The target is an acyl carrier protein from Xanthomonadales, one of the small proteins that ferry acyl chains between enzymes. The site is a largely helical patch with adjoining loops, where exposed hydrophobic side chains lie among acidic ones. The binder is an antibody Fv.

Target sequence: MSPIETQVRAFLADAFPTAGDTPLAAETSLFEAGIIDSMGVLTLVTWLEETYGFTVDDDEVLPENIDGVGALVRYIGRKTGA

Starting Fv: VH: QVQLQESGPGLVKPSETLSLTCTVSGFSKSSPHWHWVRQAPGKGLEWLGVINSSGRKFYNTPFTSRLTISVDTSKNQFSLKLSSVTAADTAVYYCARANDSGLDHWGQGTLVTVSS VL: EIVLTQSPDFQSVTPKEKVTITCRASQSVNENLHWYQQKPDQSPKLLIKHASTLQSGIPSRFSGSGSGTDFTLTINSLEAEDAATYYCQQNTLLQWTFGQGTKLEIK

Nothing here is measured in a laboratory: every structure is predicted, and every effect is judged by computation. Numbering is sequential along each chain. Antibody residues are marked VH or VL, and unmarked residues belong to the target.

At the start, VH His33, VH Val50, VH Phe58 and VH Ala98 between them cover Met39 and Leu42, while VH Arg56 forms salt bridges with Glu49 and Asp58. CDR-L3 hydrogen-bonds to Ser38 and rests against Phe31 and Val41. Each round is compared with the reference, the best design so far, beginning with this one.

Round 1 pairs VH F58G with VH A98S, which seems to hurt predicted binding badly. In the reference, VH Phe58 of CDR-H2 lies across Leu42, Val45, Asp58 and Val61, and VH Ala98 of CDR-H3 touches Met39. The variant cannot be placed reliably, so its contacts are unknown. Removing a ring and adding a hydroxyl plausibly leaves this hydrophobic surface less well covered.

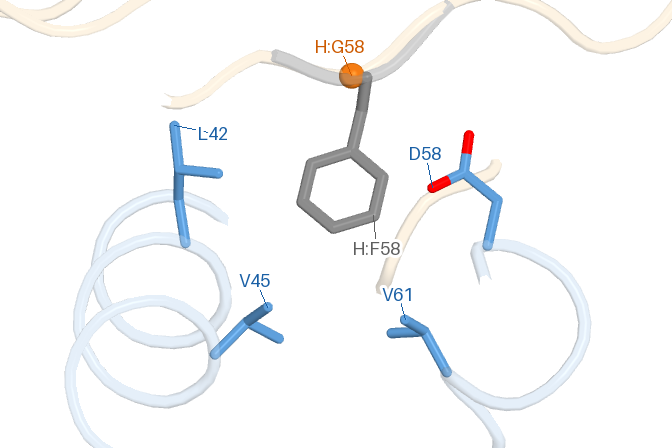
VH F58G is laid onto the reference pose beside Leu42, Val45, Asp58 and Val61, with the old side chain gray, the new residue orange and the target blue. Here and below, any dashes link polar atoms that lie close in one sampled model; a bond that most other predictions lack is treated as absent in the text.

Round 2 puts N91H and T92I on VL, and modelled binding is about level with the reference. In CDR-L3, VL His91 keeps a hydrogen bond to Ser38 but loses the backbone-to-backbone one. VL Ile92 settles against Phe31, which threonine only grazed, and VH Ser101 gains a hydrogen bond to Asp37. Gains and losses may cancel, and neither mutation is kept.

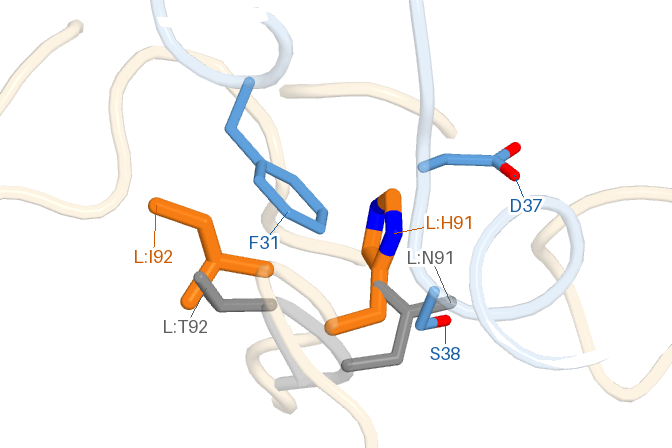
VL N91H and T92I are shown with Phe31, Asp37 and Ser38.

The round 3 variant, VH F58G with VL L93D, is predicted to bind far worse. VL Leu93 had rested on Phe31 and Pro63, nonpolar neighbors likely to suit a carboxylate poorly. Again no dependable pose emerges. Because VH F58G also appears in round 1, the glycine is suspect, but the blame cannot be divided.

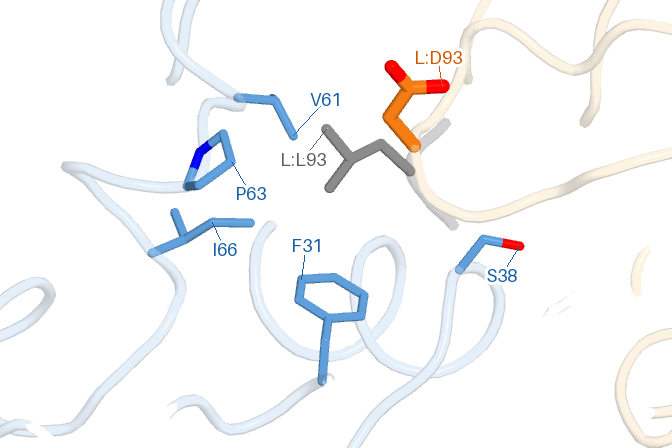
VL L93D is laid onto the reference pose near Phe31, Val61 and Pro63.

Given VH H33F and VL N91S in round 4, predicted binding rises. VH Phe33 in CDR-H1 meets Met39 and Leu42 as histidine did, and a wholly nonpolar ring may suit them better. VL Ser91 only brushes Ser38, giving up the hydrogen bonds made at that position. VH Val50 reaches Met39 as VH Ala98 leaves it, and VH Phe58 loses Leu42 and Val45. Both mutations enter the reference, their separate effects unknown.

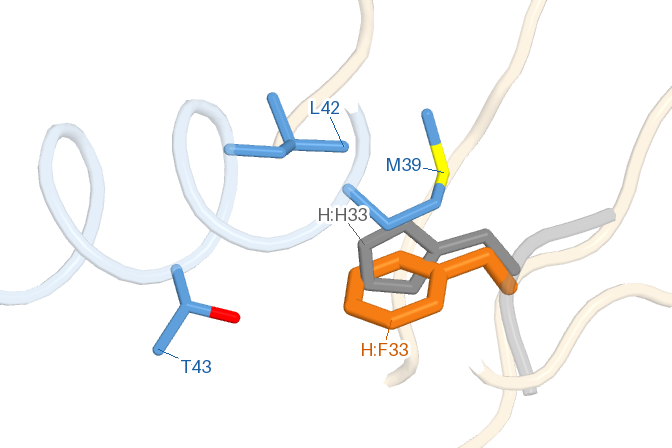
VH H33F is shown with Met39, Leu42 and Thr43.

In the prediction for round 5, VH S53L together with VL N32F, T92R and L94F appears to boost binding. VL Phe32 in CDR-L1 lies against Gly34, Ile36 and Asp37, where asparagine had no lasting contact. VL Arg92 turns a marginal position into a salt bridge with Glu32 and a backbone hydrogen bond with Ser38. VL Phe94 keeps the leucine's hold on Val41 and Leu42 and extends it to Ser38 and Met39. VH position 53 has no stable contact before or after.

Nearby, VL Ser91 now hydrogen-bonds to Asp37 and Ser38, and VL Asn30 touches Gly34, although CDR-H2 sheds some packing. The broader VL footprint is the likely source of the gain, and all four mutations are carried forward.

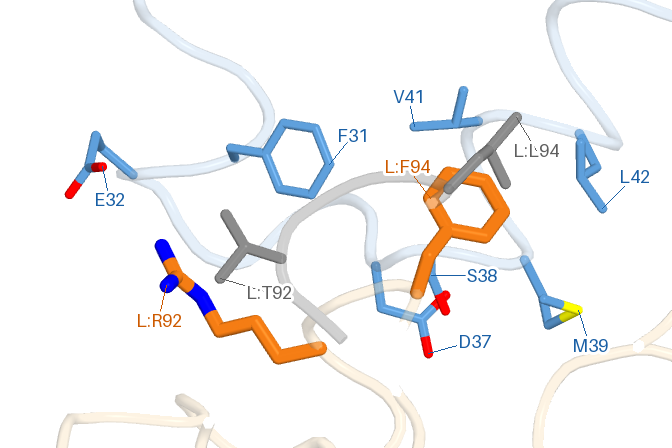
VL L94F and T92R are shown with Glu32, Ser38, Met39, Val41 and Leu42.

Round 6 combines VH V50K and D100E, which seems to damage predicted binding severely. VH Val50 had packed against Met39, while VH Asp100 scarcely reached it. With no trustworthy pose the cause is uncertain, but burying a lysine beside methionine looks costlier than lengthening a peripheral acid. The reference stands.

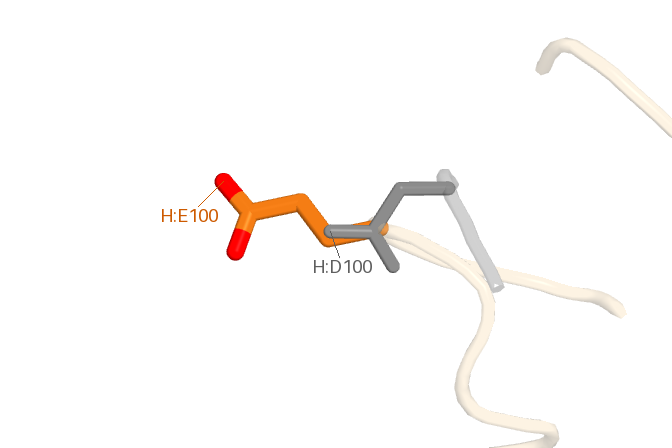
VH D100E is laid onto the reference pose, with no target residue near enough to draw.

Round 7 places F33E and S101Y on VH, and computed binding is far below the reference. VH Glu33 still touches Met39 but loses Leu42. VH Tyr101 exchanges the serine's hydrogen bond to Asp37 for a glancing contact with Pro17. VH Val50 also leaves Met39, and VL Phe94 leaves Val41. Charge on the hydrophobic patch and the missing hydrogen bond may both contribute, and the pair is dropped.

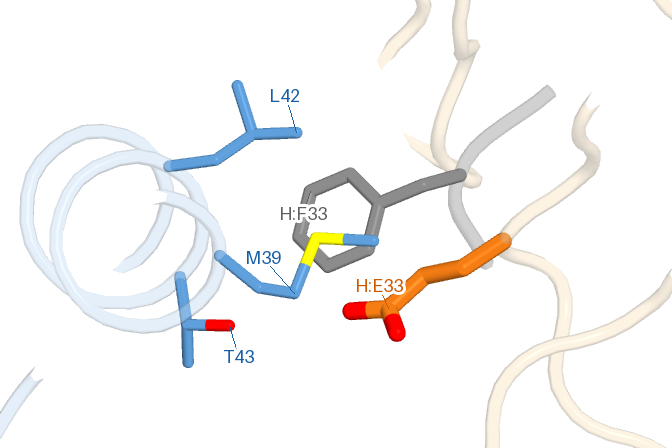
VH F33E is shown with Met39, Leu42 and Thr43.

The round 8 variant, carrying VH F33L and D100Y with VL F94L and W96L, is expected to bind far worse. VH Leu33 retains Met39 and Leu42, but VL Leu94 loses Met39 and Val41. VL Leu96 stays on Met39 without the tryptophan's hydrogen bond to Ser38. New contacts form at the edges: VH Tyr100 with Asp14 and Ala15, and VH Ser31 with Thr46, Trp47 and Glu50. These apparently cannot replace the central aromatic rings, and the variant is set aside.

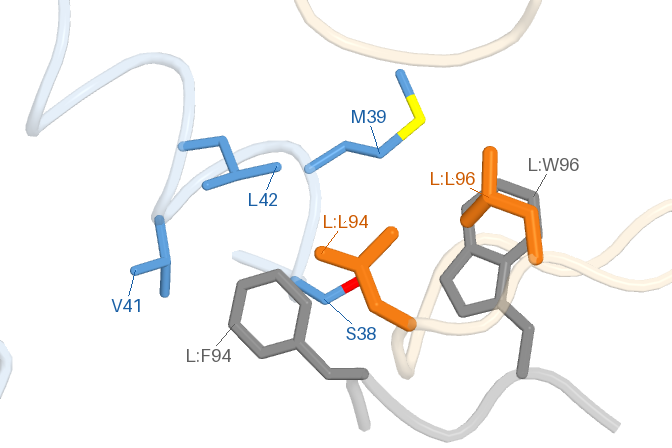
VL F94L and W96L are shown with Ser38, Met39, Val41 and Leu42.

Given VH N52L and F58R in round 9, modelled binding rises. VH Leu52 trades the asparagine's hydrogen bond to Thr46 for packing against Leu42. VH Phe58 has by now no persistent contact, whereas VH Arg58 forms a salt bridge with Asp58. Although VH Arg56 loses Leu42, CDR-H2 seems better matched, with a hydrocarbon facing the hydrophobic center and a cation facing the acidic rim. Both mutations join the reference.

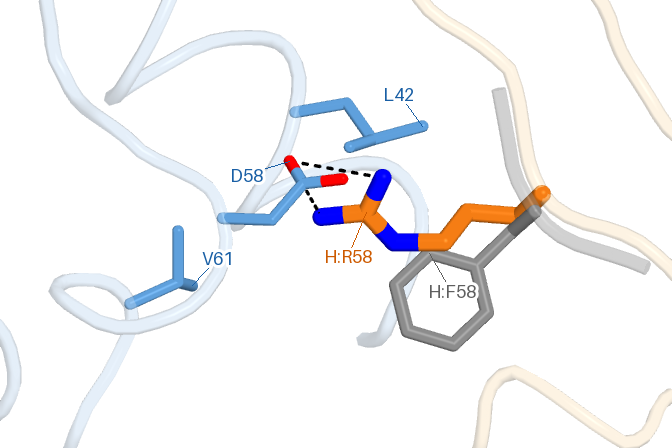
VH F58R is shown with Leu42, Asp58 and Val61.

In the prediction for round 10, VH S101F with VL S91R appears to compromise binding heavily. VH Phe101 loses the hydrogen bond to Asp37 and only skims Met39. VL Arg91 keeps the backbone bonds to Ser38, touches Met39 and forms a salt bridge with Asp37. Yet VH Val50 loses Met39, and VL Phe94 loses both Met39 and Val41. The larger side chains may disturb more packing than the salt bridge repays, and neither is retained.

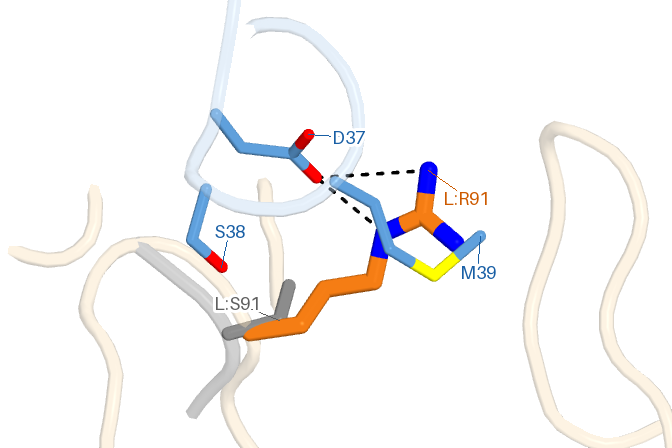
VL S91R is shown with Asp37, Ser38 and Met39.

Round 11 brings VL N30Q and R92E, which seem to hurt predicted binding. VL Gln30 replaces packing against Gly34 with hydrogen bonds to the backbones of Phe31 and Gly34. VL Glu92 preserves the backbone bond with Ser38 but loses the arginine's bond to Phe31 and its salt bridge with Glu32. Setting one acid near another is the likely cost, and the reference is unchanged.

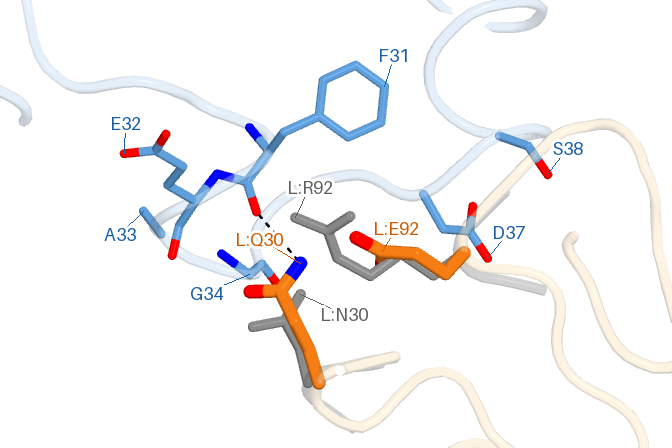
VL N30Q and R92E are shown with Phe31, Glu32, Gly34 and Ser38.

Round 12 puts L52H on VH and F32L on VL, and computed binding is sharply down. VH His52 contacts Thr46 instead of Leu42. VL Leu32 keeps Asp37 but loses Gly34 and Ile36. VH Phe33 gains Thr43, while VL Asn30 leaves Gly34 and VL Phe94 leaves Val41. Thinner coverage of both the loop and the helix probably explains the decline, and both mutations are discarded.

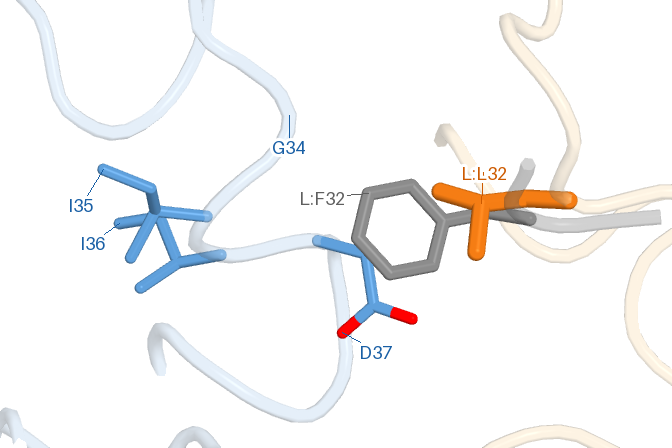
VL F32L is shown with Gly34, Ile35, Ile36 and Asp37.

The round 13 variant, VL S91T with R92N, is predicted to bind far worse. VL Thr91 keeps the serine's hydrogen bonds and also touches Met39. VL Asn92 bonds to Ser38 but lets go of Phe31 and Glu32. Despite minor gains elsewhere, VH Val50 and VL Phe94 both lose Met39. The missing salt bridge and crowding by the added methyl group are each plausible causes, and the reference holds.

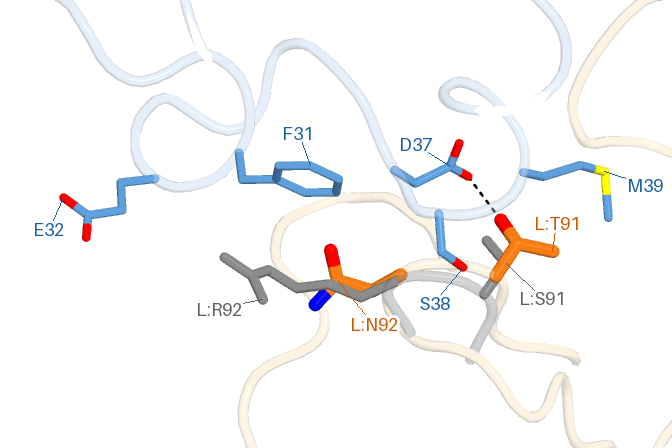
VL S91T and R92N are shown with Phe31, Glu32, Asp37, Ser38 and Met39.

Given VH L53T and D100Y with VL S91T and W96L in round 14, predicted binding drops. VH Thr53, like the leucine, has no settled contact. VH Tyr100 reaches Phe16, Pro17 and Gly40 and hydrogen-bonds to the Ile35 backbone. VL Thr91 again touches Met39, but VL Leu96 hardly does, and the tryptophan's bond to Ser38 is gone. VH Ser101 loses Asp37 and VH Val50 loses Met39. As in round 8, peripheral gains seem not to offset central losses, and nothing is carried forward.

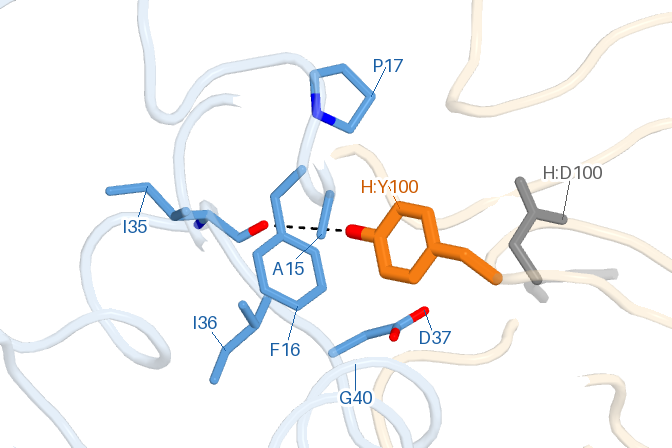
VH D100Y is shown with Phe16, Pro17, Ile35 and Gly40.

In the prediction for round 15, VL R92N with W96A appears to compromise binding greatly. The pair removes the arginine that engaged Glu32 and the indole that bonded to Ser38 and covered Met39. No reliable pose results, so the role of these losses can only be inferred. The variant is not kept.

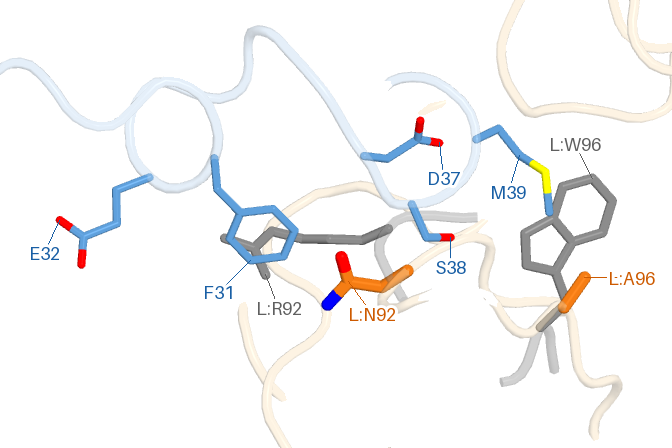
VL R92N and W96A are laid onto the reference pose near Glu32, Ser38 and Met39.

The best design is that of round 9, predicted to bind far better than the start and with a confidently modelled interface. It carries VH H33F, N52L, S53L and F58R, and VL N32F, N91S, T92R and L94F.

Final Fv: VH: QVQLQESGPGLVKPSETLSLTCTVSGFSKSSPFWHWVRQAPGKGLEWLGVILLSGRKRYNTPFTSRLTISVDTSKNQFSLKLSSVTAADTAVYYCARANDSGLDHWGQGTLVTVSS VL: EIVLTQSPDFQSVTPKEKVTITCRASQSVNEFLHWYQQKPDQSPKLLIKHASTLQSGIPSRFSGSGSGTDFTLTINSLEAEDAATYYCQQSRLFQWTFGQGTKLEIK

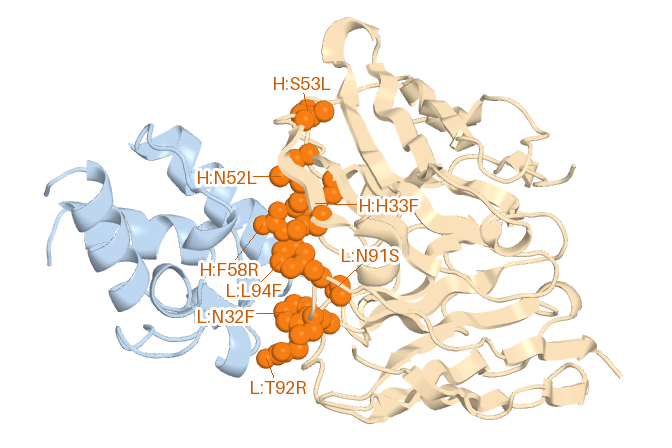
The whole final complex is shown with the target pale blue, the Fv pale orange and the side chains that differ from the start as orange spheres.

Since no mutation is tested alone, preferences at single positions remain inferences. The predictions favor a nonpolar cover over Met39, Val41 and Leu42, with aromatic rings at VH 33, VL 94 and VL 96 and aliphatic side chains at VH 50 and VH 52. A further ring at VL 32 suits the loop from Gly34 to Asp37. Asp37 and Ser38 are best served by hydrogen bonds from the small VL Ser91 and VH Ser101, helped by VL Trp96. Around the acidic rim, arginine is favored at VL 92 for Glu32, at VH 56 for Glu49 and Asp58, and at VH 58 for Asp58.

The predictions disfavor combinations that put charge against the hydrophobic patch, shrink the aromatic rings, place glycine at VH 58, remove VL Arg92 or enlarge the serines beside Asp37. What they favor overall is a closely packed hydrophobic center with positive charges around it, and no trading of that center for extra contacts at the edge.